Sequence variants of a minibinder against YdzF

The target was the putative HTH-type transcriptional regulator YdzF from Actinomycetes.

Target sequence: MRGLAEPQCPVDTAMGVLSGRWKGSILWRLHENGAMRPGELRREISGVSEAVLLRQLAELVDDGLVVRTDHGTWPLHVSYEISEYGATAGPLVEQLCAWGRAHQARIG

Starting binder sequence: MKSPRAALEELLRDLDGYTTEEVALNAQFIADNIEEFAEPEILDLAERFANMAIEYIENGDLSPEKRREYRRLADRLLAEIERARQ

Predicted starting complex, target first:
Amino acid sequence: MRGLAEPQCPVDTAMGVLSGRWKGSILWRLHENGAMRPGELRREISGVSEAVLLRQLAELVDDGLVVRTDHGTWPLHVSYEISEYGATAGPLVEQLCAWGRAHQARIG
Amino acid sequence: MKSPRAALEELLRDLDGYTTEEVALNAQFIADNIEEFAEPEILDLAERFANMAIEYIENGDLSPEKRREYRRLADRLLAEIERARQ
């Protein structure tokens, strides 16, 4: 059941948008590097399959966080970049990354 | 507007940067313009590359092994194109 009849806590809303094994990493790479092709993202995000990556990108586009550009000249290709709205989540993703690094250092 | 040969070279130089569907779409373009590859060695490799890439769409094969296989074919094709310039 995706929708609830009553208002959700704002933190639950944010987690719902960012949930998914790969979305944080995708957003962070696009925030840092600008527009990227899926193959370029796969080179930087270890372990993600093409099919999974494309599905995650499609969800981020549907949520308005990422913009997909279909280049109409040969060779045909698409690229993805963080949207103006998605960029407002940039500081959040940066803080999540920093916290994750600190946590990794603590446990390992 | 890039020629089919120039588009093929650009594709082959960064094949890993394209999705499987993109490779197949560009391969169909190459196949539709195969006569632009007059050299027998290049023509043969370009046809084999295009057929393999199109098969990925029809079969939905995204395995790393298949991607490595067409990468090896792509590297050979690029090498032959460069050799033909000498």

All structures and outcomes were computed rather than measured, with each effect drawn from a comparison of predicted interfaces.

The first variant carried E22→L in helix 2 of the binder and was predicted to bind worse than the starting design. The glutamate had rested against target H77 and hydrogen-bonded to the backbone of target V78. A leucine side chain cannot form that bond, but the variant could not be placed reliably on the target, so the cause remained uncertain. The starting design stayed the current lead.

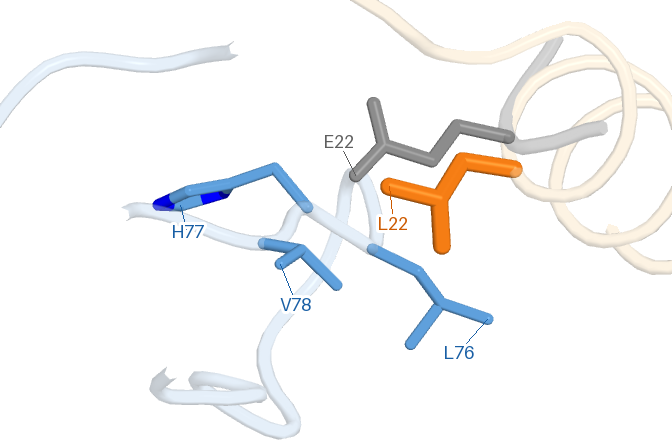
Binder edit E22→L is shown near target L76, H77 and V78, with the old side chain in gray, the new one in orange and target residues in blue. In every panel, a dashed line is a polar contact in that particular model; some don't hold up in repeat predictions, and the text doesn't count them.

With D14→N in helix 1, computed binding went down. The aspartate had formed salt bridges with target R37 and R43, while also lying near the like-charged target E40. Asparagine keeps the shape but removes the charge, which may have weakened attraction to the arginines. The binding pose was too uncertain to confirm this, and the edit was dropped.

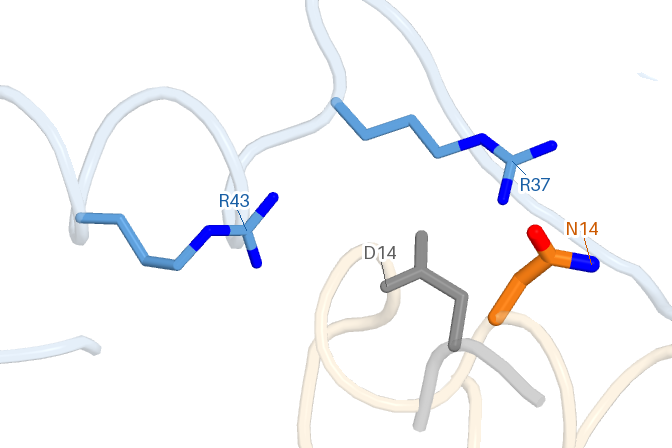
Binder edit D14→N is shown with target R37 and R43.

The edit E22→R reduced predicted binding and was not kept. It put a longer, positive side chain where glutamate had met target H77 and V78. The charge reversal may have been unwelcome at a site that already held arginines, although there was no dependable pose in which to check.

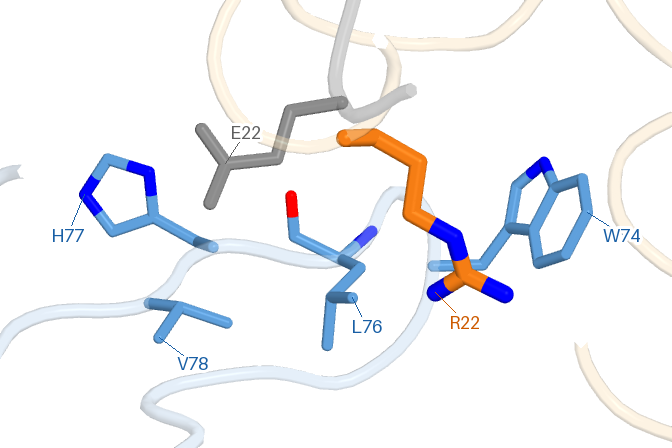
Binder edit E22→R is shown with target W74, L76, H77 and V78.

Shortening the same residue, E22→D, made the modelled interface deteriorate. Aspartate retains the negative charge but has less reach toward target H77 and the V78 backbone. Charge alone therefore seemed insufficient in the starting design, though the new contacts could not be established. Glutamate stayed.

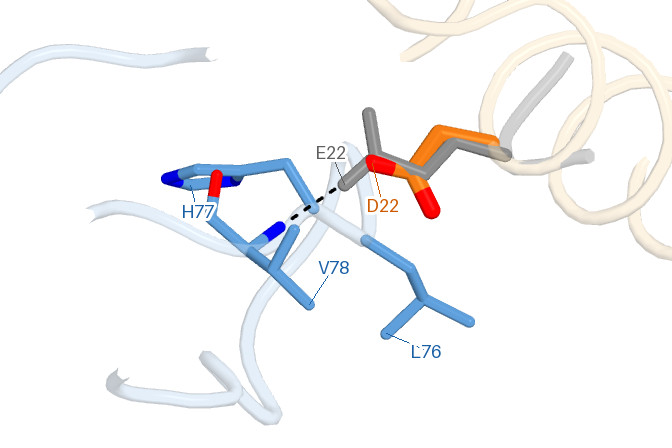
Binder edit E22→D is shown beside target L76, H77 and V78.

A variant combining D16→Y in helix 1 with F29→N in helix 2 was predicted to bind worse. Binder D16 had only grazed target G39 and R43, whereas F29 had lain against target W74. The pair removed both a negative charge near an arginine and an aromatic partner for the tryptophan, and it left the binder's placement uncertain. Neither edit could be blamed separately, and both were discarded.

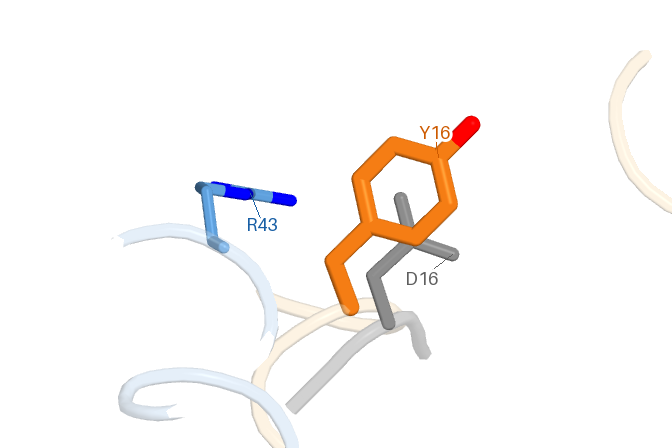
Binder edit D16→Y is shown with target R43.

With Y56→K in helix 3, the modelled interface improved greatly. The tyrosine had made no consistent contact with the target, and the lysine came just within reach of target E50. Elsewhere, binder A7 gained contact with target P75, binder I30 and F37 met target W74, and binder D14 no longer sat close to target E40. A positive charge near E50 may have favored a better seating of the whole binder, since the faint direct contact hardly explained so large a gain. This variant became the current lead.

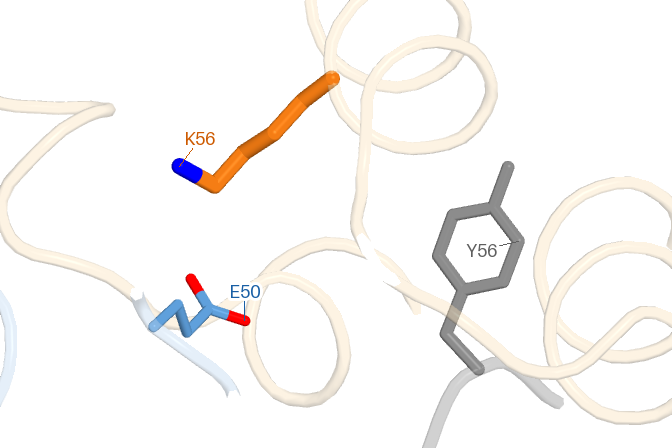
Binder edit Y56→K is shown near target E50, with the old binder laid onto the new pose.

Computed binding went up with A7→G in helix 1. Alanine had sat against target W74 and P75, which glycine only brushed. In exchange, binder K2 formed a backbone-to-backbone hydrogen bond with W74, binder S3 gained a backbone hydrogen bond to it, and binder L8 settled against it, while binder Y18 lost contact with P75. Removing the methyl group probably let the binder's N-terminal end close around the tryptophan. The edit was carried forward alongside K56.

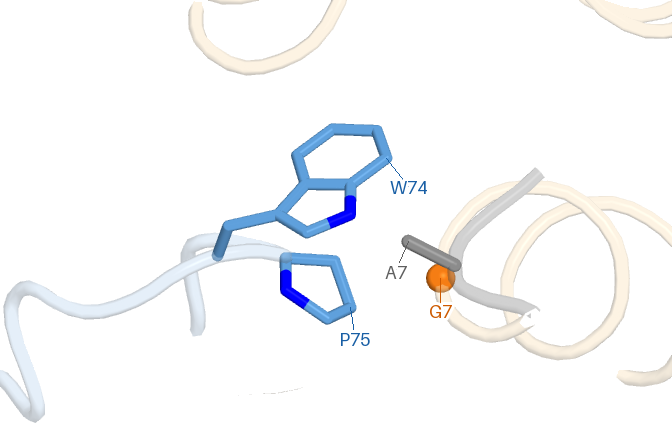
Binder edit A7→G is shown with target W74 and P75.

Together, the helix 1 edits G7→R and D14→S sharply reduced predicted binding. The arginine lay against target W74, but the hydrogen bonds from binder K2 and S3 to that residue disappeared, as did the contact of K2 with target P75. Serine replaced the salt bridges to target R37 and R43 with a marginal contact to R37. Crowding at position 7 and the lost charge at position 14 could each have contributed, and neither edit was retained.

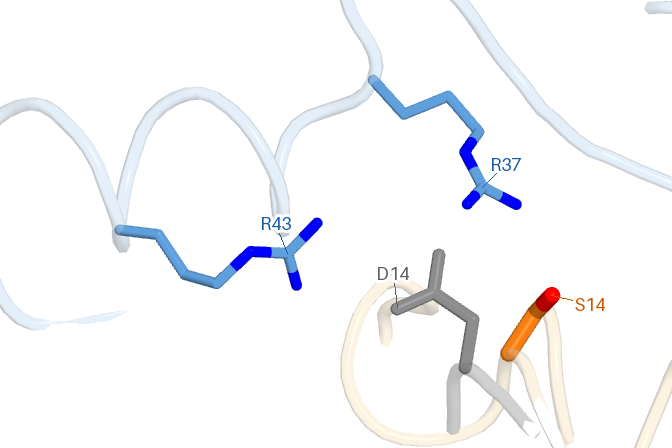
Binder edit D14→S is shown with target R37 and R43.

The edit F29→Y in helix 2 left predicted binding essentially unchanged. Phenylalanine had contacted target W74 and L76 in the current lead, and tyrosine kept only the W74 contact. Either aromatic ring appeared able to cover the tryptophan, with no evident benefit from the hydroxyl group, so F29 remained.

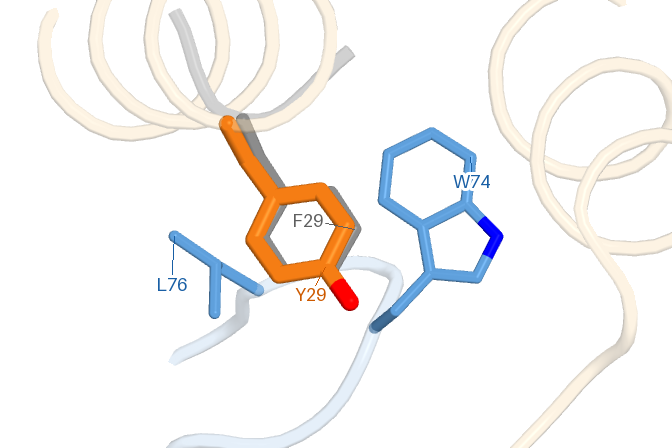
Binder edit F29→Y is shown with target W74 and L76.

One helical turn earlier, N26→S was predicted to be harmful. Asparagine had fitted against target W74, P75 and L76 while hydrogen-bonding to the L76 backbone. The smaller serine preserved the hydrogen bond but lost the packing, which suggested that filling the space along this target loop mattered in addition to the bond. The current lead kept N26.

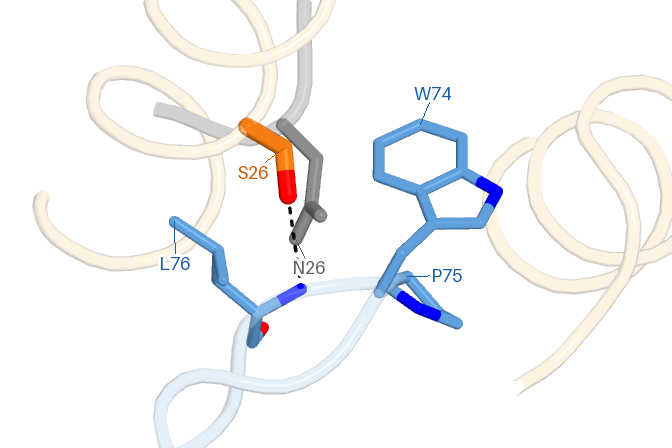
Binder edit N26→S is shown with target W74, P75 and L76.

When E22→D was made in the current lead, which now carried K56 and G7, computed binding stayed about level. Aspartate maintained the contact with target H77 and the hydrogen bond to the V78 backbone, although binder T19 lost contact with target L54. The same edit had been unfavorable in the starting design, so a better-seated binder may have been more tolerant of the shorter side chain. It was not adopted.

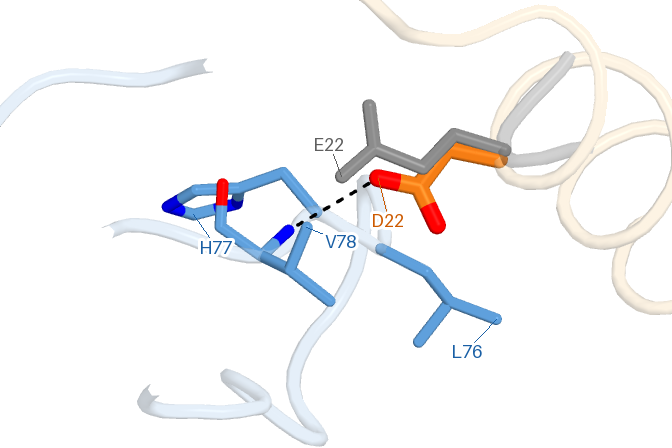
Binder edit E22→D is shown with target L76, H77 and V78.

The modelled interface deteriorated in the variant pairing D14→S with E22→P. Serine offered a hydrogen bond to target R37 in place of the salt bridges to R37 and R43. Proline gave up the interactions with target H77 and V78 and only skimmed L76. Contacts of binder T19 with target L54 and binder D61 with target A51 were also lost. Proline can distort a helix as well, but the effects of the edits could not be separated, and both were set aside.

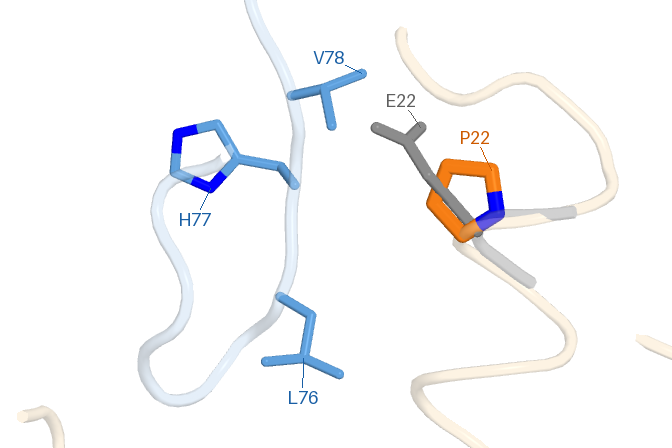
Binder edit E22→P is shown with target L76, H77 and V78.

The G7→F variant was predicted to bind far worse. The new ring pressed against target W74 and P75, and binder E10 and Y18 gained contact with P75. However, binder K2 and S3 lost their hydrogen bonds to W74, and K2 left P75, just as in the variant containing R7. This single edit supported the inference that bulk at position 7 kept the N-terminal backbone away from the target, at a cost that added packing did not repay. Glycine was retained.

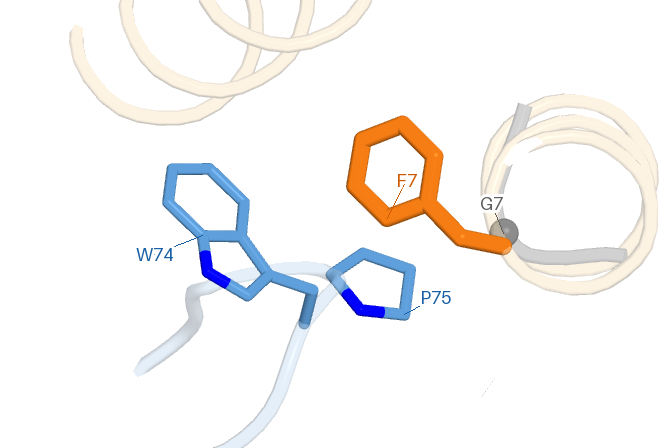
Binder edit G7→F is shown with target W74 and P75.

In helix 2, F37→P was predicted to be roughly neutral. Phenylalanine had touched target W74, whereas proline had no persistent target contact. W74 also lost its hydrogen bond with binder K2 and its contact with binder N26, while binder Y18 regained target P75. The contacts did not explain why these losses cost so little, but neither F37 nor the K2 bond appeared essential. The current lead was unchanged.

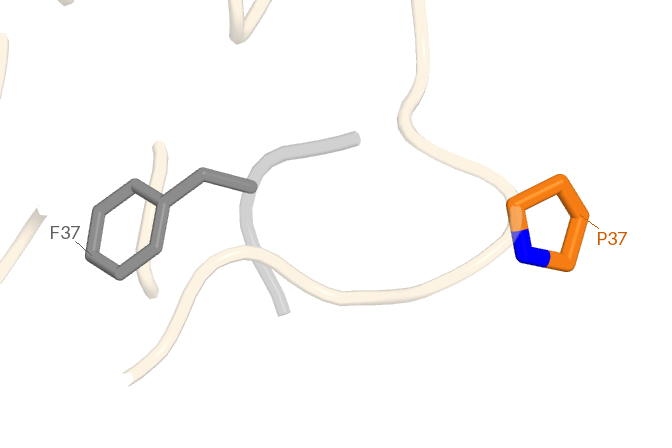
Binder edit F37→P is shown with the old binder laid onto the new pose.

Computed binding fell with T19→Q, in the loop between helices 1 and 2. Threonine had nestled against target P38, E50 and L54. Glutamine kept P38 and L54 but lost E50, and binder D61 parted from target A51. The compact, branched threonine probably fitted this surface better than a long, flexible amide, and it was kept.

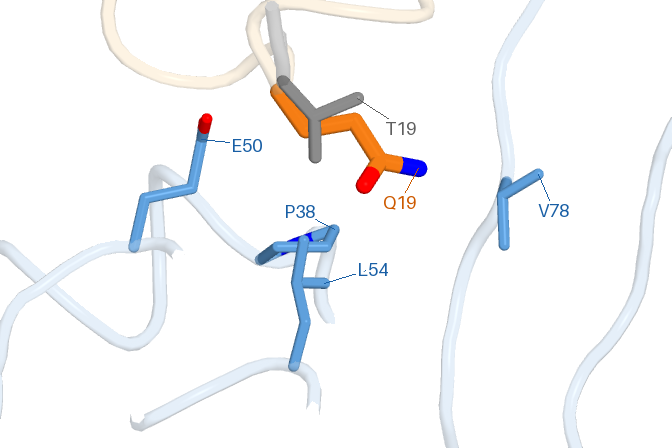
Binder edit T19→Q is shown with target P38, E50, L54 and V78.

A variant with L8→I in helix 1 and E22→F in helix 2 was predicted to bind about as well as the current lead. Isoleucine preserved the contact with target W74. Phenylalanine lost the hydrogen bond to the target V78 backbone but spread across target D70, L76, H77 and V78. Broader packing may have offset the missing bond, although compensation between the edits could not be excluded. Neither was carried forward.

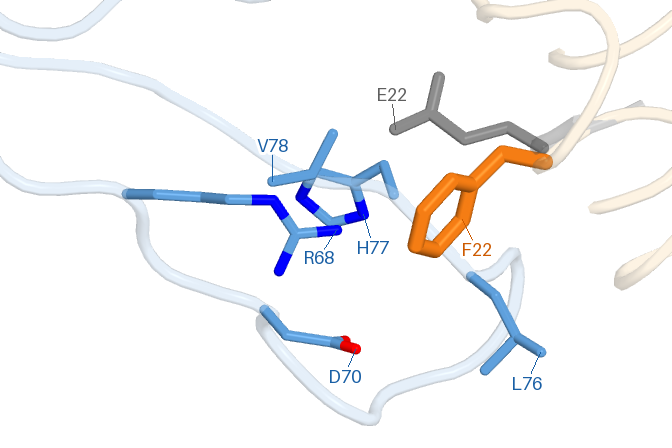
Binder edit E22→F is shown with target R68, D70, L76, H77 and V78.

Combining G17→L at the end of helix 1 with T20→S at the start of helix 2 improved predicted binding. Glycine had made a backbone-to-backbone hydrogen bond with target G39, whereas leucine lay across target G39, E40 and R43. Serine kept the backbone hydrogen bond to target E50 but lost the additional bond that threonine had made. Binder D16 gained a salt bridge with R43, while binder D14 lost its bridges to target R37 and R43, and binder K2 lost its bond with target W74. The new packing and rearranged charge pairing plausibly outweighed the losses, though neither edit was tested alone. Both were kept.

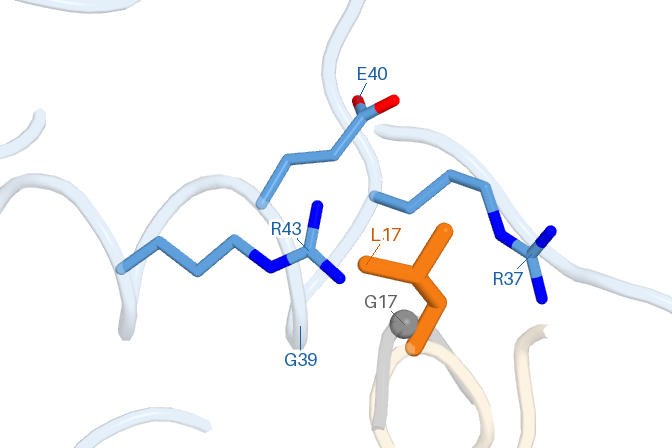
Binder edit G17→L is shown with target R37, G39, E40 and R43.

This variant was the best overall, carrying A7→G, G17→L, T20→S and Y56→K. It was predicted to bind far better than the starting design, and its interface was modelled with confidence.

Final binder sequence: MKSPRAGLEELLRDLDLYTSEEVALNAQFIADNIEEFAEPEILDLAERFANMAIEKIENGDLSPEKRREYRRLADRLLAEIERARQ

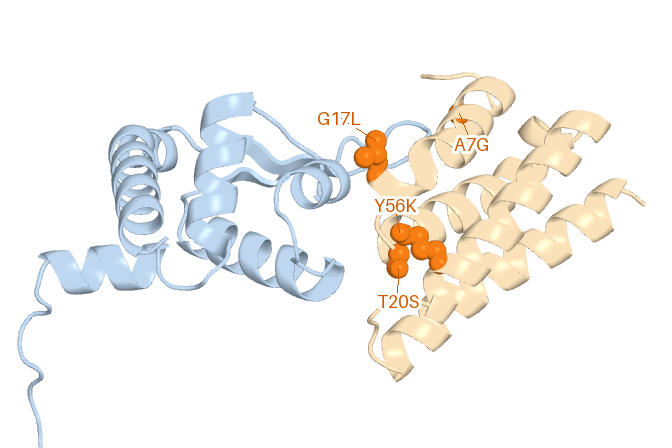
The whole final complex is shown with the target in pale blue, the binder in pale orange and the side chains that differ from the start as orange spheres.

Overall, the predictions favored a binder that enclosed the target loop at W74, P75 and L76. In the final model, nonpolar binder residues including L8, L11, F29 and I30 surrounded W74, and the S3 backbone hydrogen-bonded to it. Position 7 did best as glycine, apparently because it left room for this approach, and position 26 favored asparagine, which supplied both packing and a hydrogen bond. Position 29 accepted either phenylalanine or tyrosine, and the ring at position 37 was dispensable.

Around target E50, the predictions favored a compact threonine at binder position 19 and a lysine at position 56, which formed a salt bridge with E50 in the final model. Leucine at position 17, covering target G39, E40 and R43, was favored in combination with serine at position 20. Target R37 and R43 were met by acidic binder residues, initially D14 and finally E22 and D16. Glutamate was the safest choice at position 22, although the improved lead tolerated aspartate or, alongside I8, phenylalanine. The predictions argued most strongly against bulk at position 7, and also against serine at 26, glutamine at 19 and removing the charge at 14 while it paired with the arginines. Leucine and arginine at 22 were disfavored as well, at least in the starting design.